Nanobody mutations against Enterococcus citrate lyase holo-[acyl-carrier protein] synthase

The target was citrate lyase holo-[acyl-carrier protein] synthase from Enterococcus, or possibly one domain of it. The site comprised a beta strand, the loop leading into it and the neighbouring helices.

Target sequence: MCSKLFDGPIVTHEEILIAREARANRQRKLLEANPQHVLLSATMNIPGPVKTSEEIAQVFHIVVEAIEECVSEVTPLVHLYRKKKTGYEYFLLLPLRKELLKKRMIELEETCPYGRLVDLDVLFWEEGKMQQLSREMLGYNQRTCYVCNEVAKVCSREQKHSLQMIRTHIQQLVEKGRK

The starting binder was a 126-residue nanobody: QVQLQESGGGLVQAGGSLRLSCAASGRIDRFDDMGWYRQAPGKEREFVATIFGTGTAFYADSVKGRFTISRDNAKNTVYLQMNSLKPEDTAVYYCAAANSLDAYLFVGEPSSYQYWGQGTQVTVSS

The predicted pose of the binder on its target:
């Protein structure tokens, strides 16, 4: 029986690249206009041509709720929840220190049942350009692949796992998180 | 075309409570942001509280701990419970709603909101 997790619309590689460029431009403009705020940018790490579905939306919604609870002591200046077939995107512009926000996002990625499926990026404006705060800048280990224990960027770049294998692990992770 | 209608305003003594309601003519679960703004005479409209589509609430510093915003999607209604009211809370209170439509919502900016109620007067006597 096929999983409903991947039953959404198929998107092209070109559509994904256009969406990524548009996202970067929006992030840059927002930070340039508000250089004392810090931007939380949340996306899903879903491989393959199906980026959205009803079940993926439910997973992302749970992560978004966790993000909002995690920063609820301050009011965001800006809020965007974008629901497009190229993938879900969530943004908060926050009056928090970038290091504090990044530590909280790392903890959320590690403790939320679906944290392995999201990228929670912390962006800021410094020296006239948009920059991203990394785990390594705060002394944290790089993220591991959810198929093996290797570094996720290396595993993905080298295409060590089939799309079918990756999708099976995602399905298992989603089912485990429902428990 | 959503219409918003506030109710529950009135006169109350300092330290008292009021509960404002904002009834929508349509479904509210489609909005990314619904909230309350207020405007005292001679002043600009100011942010009071917001509740996101997820149910998470945020508040202006001046009302934190005293006011609680909530939403009931089944009743298409947003509430503002106002406790420990002060004379400084005297204002016309407006319900507002927005969705991003691929544009950022600036939470404290009234121009980000597409739909507004007519307002309800809250007066807090000393």
């Amino acid at each position: 029986m096929c999983s409903k997790l991947f039953d959404g619309p198929i998107v092209t590689h070109e559509e994904i690249l256009i969406a990524r460029e548009a996202r970067a431009n929006r992030q840059r403009k927002l930070l340039e206009a508000n250089p004392q705020h810090v931007l939380l940018s949340a996306t899903m790490n879903i491989p393959g041509p199906v980026k959205t579905s009803e079940e993926i939306a439910q997973v992302f919604h749970i992560v978004v709720e966790a993000i909002e609870e995690c920063v609820s002591e301050v009011t965001p200046l800006v809020h965007l929840y974008r629901k497009k077939k190229t993938g879900y995107e969530y943004f908060l512009l926050l009056p928090l220190r970038k290091e504090l926000l990044k530590k909280r996002m790392i903890e959320l990625e590690e403790t939320c049942p679906y944290g392995r499926l999201v990228d929670l990026d912390v962006l800021f404006w410094e020296e006239g350009k948009m920059q991203q705060l990394s785990r390594e800048m705060l002394g944290y280990n790089q993220r591991t692949c959810y198929v093996c224990n290797e570094v996720a960027k290396v595993c993905s770049r080298e295409q060590k796992h089939s799309l079918q294998m990756i999708r099976t692990h995602i399905q298992q992770l989603v089912e485990k998180g429902r428990k | 075309q959503v219409q918003l209608q506030e109710s529950g305003g009135g006169l109350v003594q300092a330290g008292g409570s009021l509960r404002l309601s904002c009834a929508a003519s349509g479904r509210i679960d489609r909005f990314d942001d619904m909230g309350w703004y207020r405007q005292a005479p001679g002043k600009e409209r100011e942010f009071v509280a917001t509740i996101f589509g997820t149910g998470t609430a945020f508040y202006a510093d001046s009302v934190k701990g005293r006011f609680t915003i909530s939403r009931d999607n089944a009743k298409n209604t947003v509430y503002l419970q106002m406790n420990s009211l002060k004379p400084e809370d005297t204002a016309v209170y407006y319900c507002a709603a927005a969705n991003s439509l691929d544009a950022y919502l600036f939470v404290g900016e009234p121009s980000s909101y597409q739909y507004w109620g007519q307002g309800t007067q809250v007066t807090v006597s000393s």

All structures and binding effects were computed rather than measured. Numbering runs sequentially along each chain and follows no antibody scheme.

In the starting model, the nanobody's CDR2 lay against the target helix bearing E68 and the loop from S72 to P76. CDR3 ran along the target strand from L77 to K84. Each variant was made from the best nanobody so far, the current lead.

The first variant carried T54K in CDR2 and was predicted to bind far more weakly than the starting design. The threonine had rested against target H61, E65 and E68, with a hydrogen bond to E68. Lysine might seem suited to those glutamates, but the complex could not be modelled reliably, so the cause remained unclear. The starting design was kept.

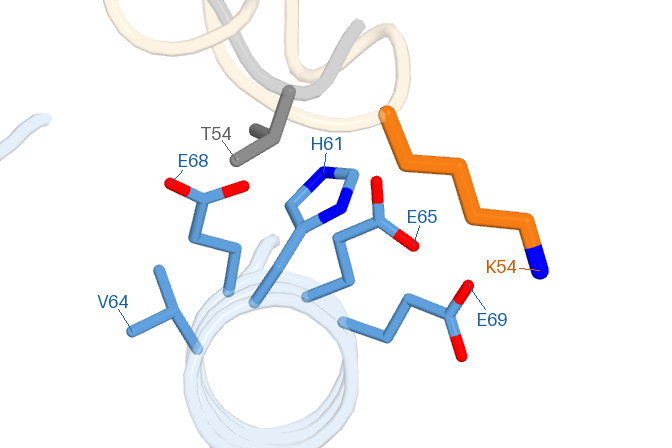
T54K near target H61, E65 and E68, with the old side chain in gray, the new one in orange and target residues in blue. Throughout, dashed lines are the polar contacts of just the one model drawn; the text counts only contacts that most of the models share.

After T56Y in CDR2 and V107T in CDR3, predicted binding fell sharply, and both were dropped. Tyrosine 56 spread over target E68, E69 and S72 but lacked the threonine's hydrogen bond to E68. Threonine 107 kept the backbone pairing with target L77 and added contacts to T75 and P76. Losing the E68 bond may have outweighed the added contact, though neither mutation was tested alone.

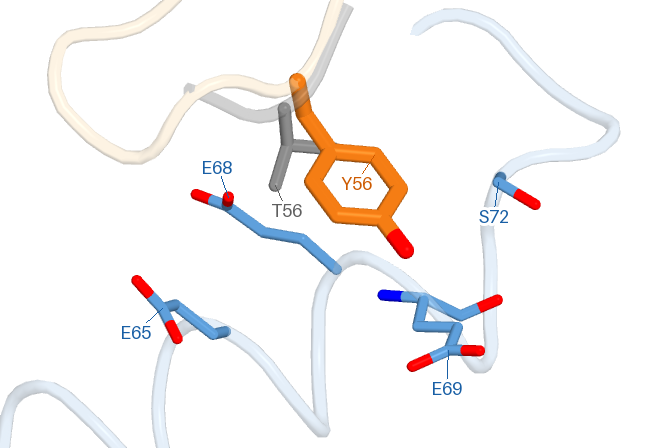
T56Y beside target E68, E69 and S72.

For D32Y in CDR1, the computed verdict was favorable, and this variant became the current lead. The aspartate had only grazed target H79 and Y81, and the tyrosine made no lasting contact. Around it, however, binder R30 reached target H61, binder F31 met target Y81, and binder D33 hydrogen-bonded to target H79. The benefit was probably indirect, through a resettled loop, and came despite binder T54 and Y104 giving up some contact.

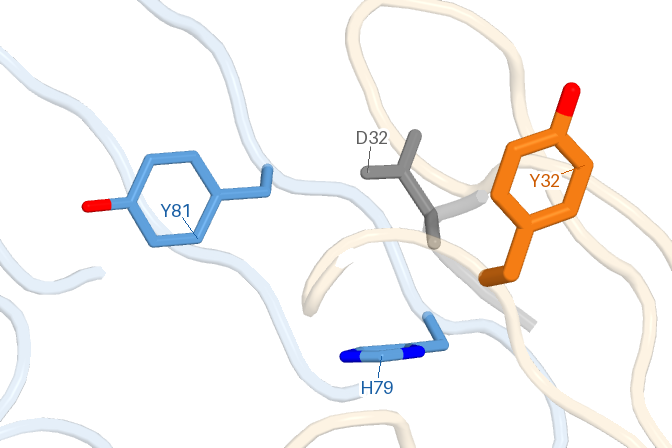
D32Y with target H79 and Y81.

F58I in CDR2 seemed to hurt predicted binding badly and was discarded. The phenylalanine had covered S72, V74, T75 and P76 of the target loop. With isoleucine, no trustworthy binding arrangement emerged, perhaps because a smaller, branched side chain could not replace the broad face of the ring.

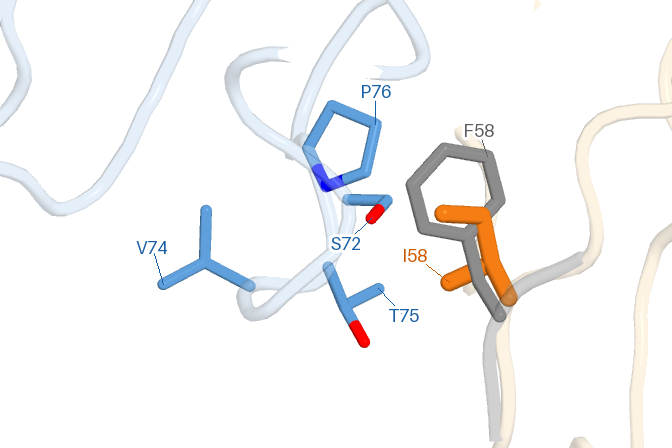
F58I beside target S72, V74, T75 and P76.

The expected effect of A103V with F106Y, both in CDR3, was stronger binding, and the pair joined the current lead. Position 103 only brushed target H79 and L80 with either side chain. Tyrosine 106 kept the phenylalanine's contact with target V78 and extended it to L77, while binder L105 settled against target H79. A closer fit along the strand was a plausible cause, but the credit could not be divided.

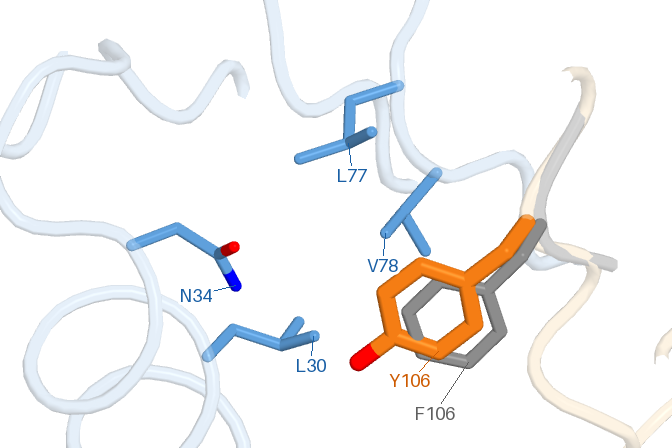
F106Y among target L30, N34, L77 and V78.

Carrying T54R in CDR2 and D102E in CDR3, the binder formed a weaker modelled interaction than the current lead, which stayed in place. Arginine 54 left target E65, met V64, made a salt bridge with E68 and hydrogen-bonded to H79. Glutamate 102 preserved the aspartate's backbone bond to target Y81 and its salt bridges to R82 and K84, adding a bond to the K83 backbone. These apparently sound contacts did not explain the decline.

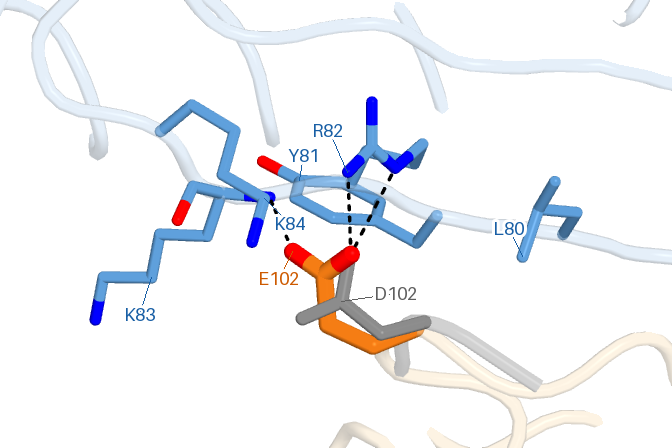
D102E alongside target Y81, R82, K83 and K84.

After F31Y in CDR1, predicted binding was essentially unchanged, and the mutation was not kept. Either ring leaned on target Y81, and the new hydroxyl bonded to target H61. Meanwhile the binder's framework K64 lost its bond to the backbone of target E73.

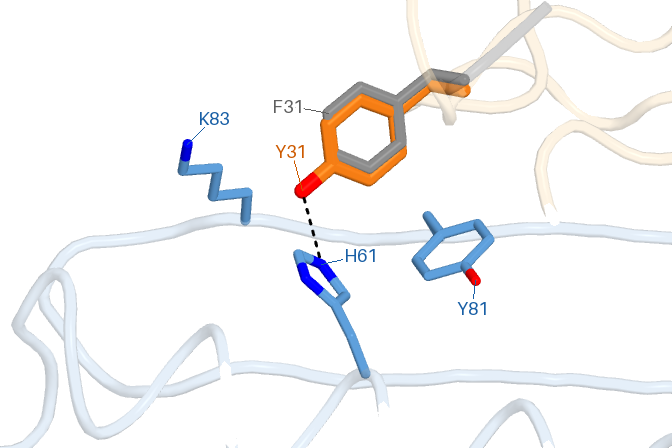
F31Y with target H61, Y81 and K83.

For T56D in CDR2, the prediction was strongly unfavorable, so threonine stayed. Its hydroxyl had bonded to target E68, whereas aspartate lost that bond and put a negative charge close to target E65, E68 and E69. Repulsion probably contributed, and the missing bond was a feature shared with the earlier tyrosine variant.

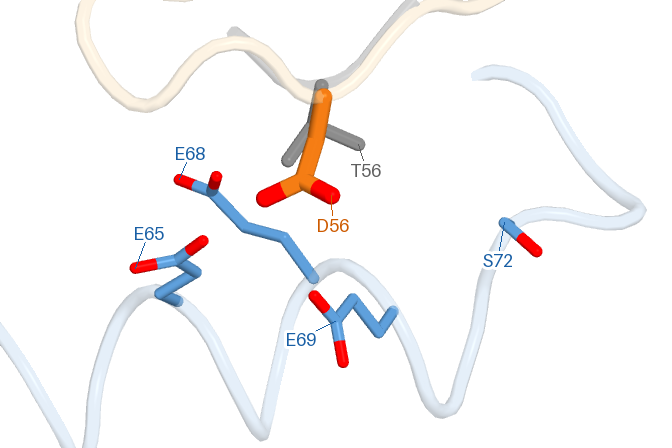
T56D near target E65, E68 and E69.

D102S in CDR3 appeared to cost a great deal of predicted binding and was rejected. The aspartate had formed salt bridges with target R82 and K84, which a neutral serine cannot make. That suggested the charge mattered, although the variant's placement was too uncertain for its contacts to be read.

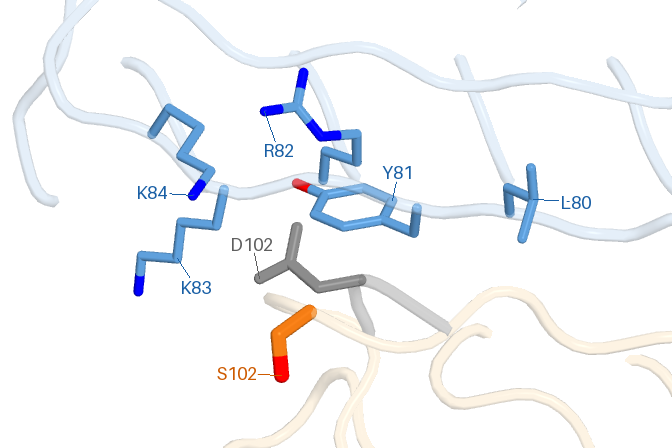
D102S alongside target Y81, R82 and K84.

With A57L in CDR2 and Y104W in CDR3, binding was expected to be neither stronger nor weaker, and the current lead stood. Alanine 57 had scarcely reached target S72, and leucine found no stable partner. Tryptophan 104 kept the tyrosine's contacts with target R26, L30 and L80 and added V78 and F91, yet the wider contact brought the pair no evident gain.

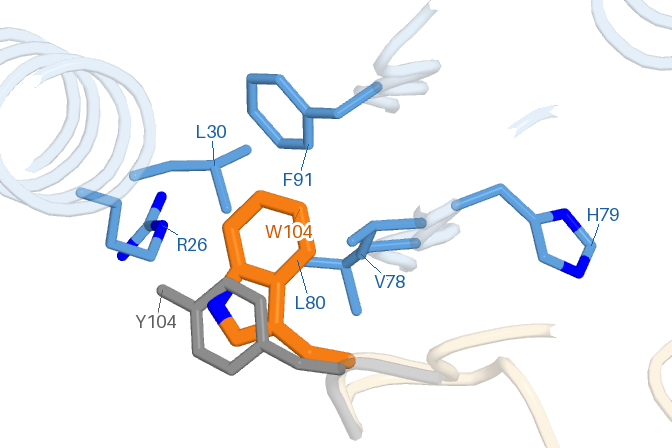
Y104W among target R26, L30, V78, L80 and F91.

Carrying Y59R in CDR2 and L101V in CDR3, the nanobody was predicted to bind far more weakly, and neither was retained. Position 59 lost its backbone hydrogen bond to target T75. Leucine 101 had lain across target Y81, R82 and K83, while the shorter valine only skimmed Y81 and K83. Binder F47, F58 and K64 also lost contacts with the target loop. Both ends of the interface loosened, so either mutation could have been responsible.

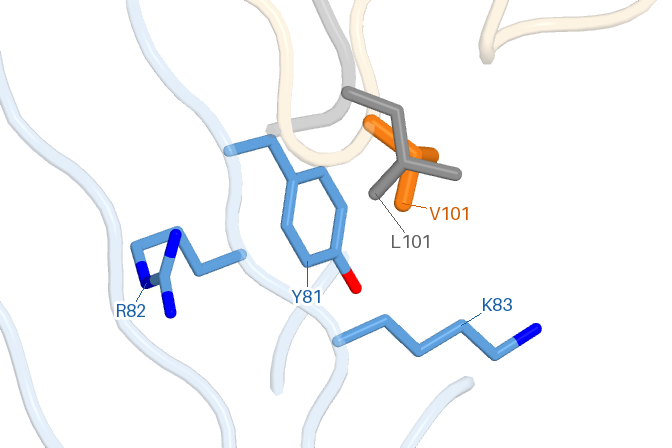
L101V beside target Y81, R82 and K83.

After Y104P in CDR3, computed binding improved, and this variant became the current lead. Proline kept the contacts with target L30 and L80 but gave up R26. Binder Y106 gained a hydrogen bond to target N34, while binder L105 lost its packing against target H79. Since the variant with tryptophan here had gained nothing, bulk seemed unimportant, and proline may instead have held the loop in a suitable shape.

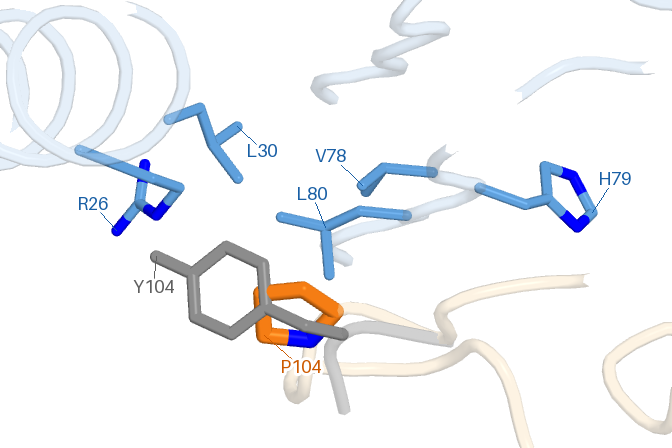
Y104P with target R26, L30 and L80.

For A57G in CDR2 with G108E in CDR3, the modelled verdict was neutral, and neither was carried forward. Glycine 57 lost the alanine's marginal contact with target S72, and glutamate 108 reached target T75 where glycine had made no steady contact. Binder D102 lost its salt bridge to target K84, hinting that this particular bridge was dispensable.

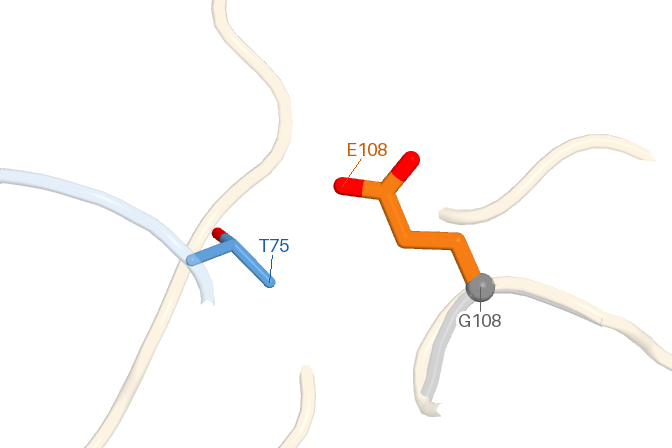
G108E next to target T75.

F31Y, tried again now that the current lead contained P104, seemed not to matter for predicted binding and was left out. The ring still lay against target Y81, this time without a bond to H61. Binder Y59 lost its backbone bond to target T75 at no apparent cost.

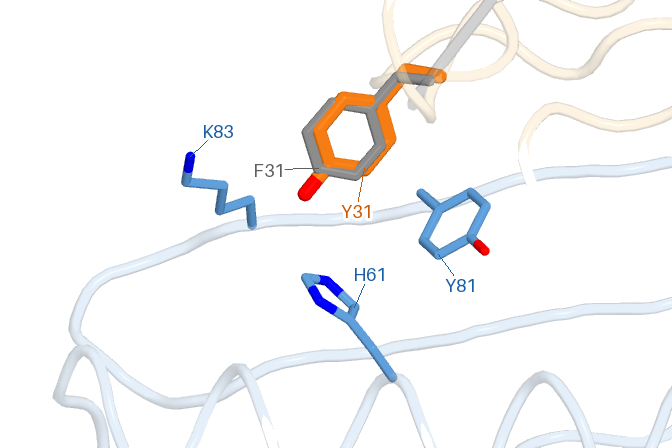
F31Y near target H61, Y81 and K83.

R30D in CDR1 with F58Y in CDR2 was expected to leave binding about the same, and the current lead was retained. Arginine 30 had touched and hydrogen-bonded to target H61, which aspartate hardly reached, and binder Y59 again lost its backbone bond. Tyrosine 58 covered the same target loop residues as phenylalanine. Set beside the isoleucine result, this supported a need for an aromatic ring there.

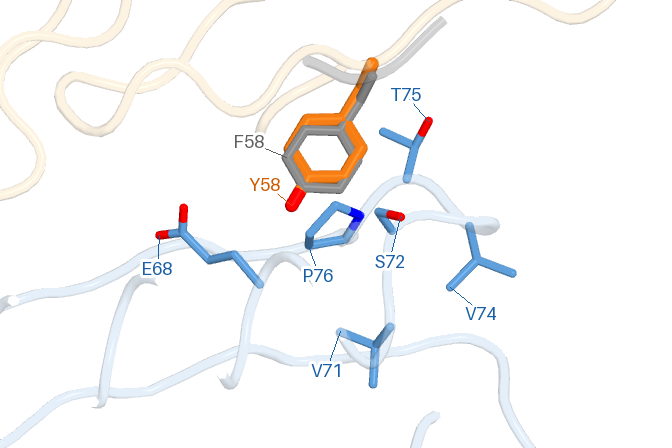
F58Y beside target S72, V74, T75 and P76.

Carrying L105P in CDR3, the binder formed a far weaker predicted interaction, so leucine stayed. Its backbone had hydrogen-bonded to that of target H79, whereas proline made only glancing contact with L77, V78 and H79. Proline has no amide hydrogen to donate and probably interrupted the strand pairing. Binder Y59 and D102 also lost their links to target T75 and K84 respectively, and extra packing by binder V107 did not compensate.

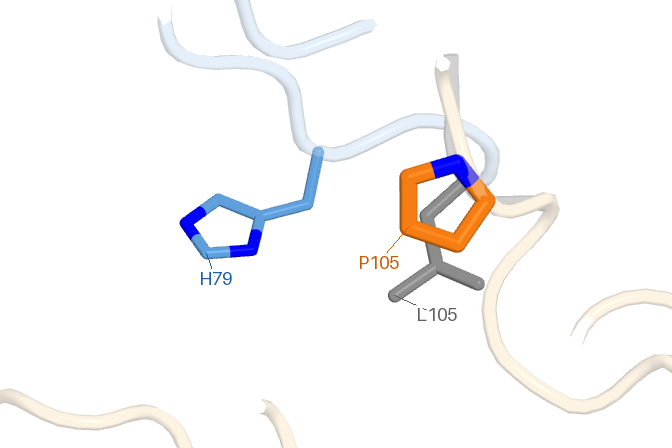
L105P next to target H79.

The best design overall carried D32Y, A103V, Y104P and F106Y, and was predicted to bind far better than the starting nanobody, with a confidently modelled interface.

Final sequence: QVQLQESGGGLVQAGGSLRLSCAASGRIDRFYDMGWYRQAPGKEREFVATIFGTGTAFYADSVKGRFTISRDNAKNTVYLQMNSLKPEDTAVYYCAAANSLDVPLYVGEPSSYQYWGQGTQVTVSS

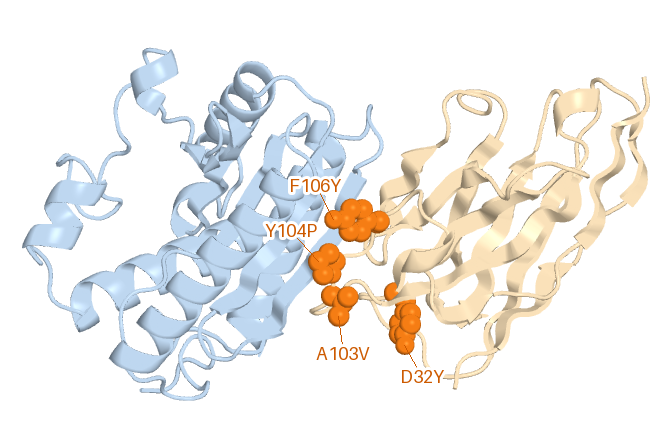
The whole final complex, with the target in pale blue, the binder in pale orange and side chains that differ from the start as orange spheres.

The predictions favored a binder whose CDR3 paired with the target strand, with backbone bonds from binder S100 and D102 to target Y81, from L105 to target H79 and from V107 to target L77. Along that stretch they favored aspartate at 102, facing target R82 and K84, and proline at 104, against target L30 and L80. Leucine at 101, valine at 103 and tyrosine at 106 were supported only by paired mutations. In CDR2 they favored threonines at 54 and 56, small hydrogen-bond donors for target E68, and an aromatic ring at 58 over the target loop. Tyrosine at 32 appeared to help indirectly.

The predictions argued against long basic side chains at binder position 54, an acid or possibly a bulky ring at 56, isoleucine at 58, loss of the charge at 102 and proline at 105. Changes at 30, 31, 57 and 108 made little difference in the combinations tried, and added contact alone was a poor guide to stronger predicted binding.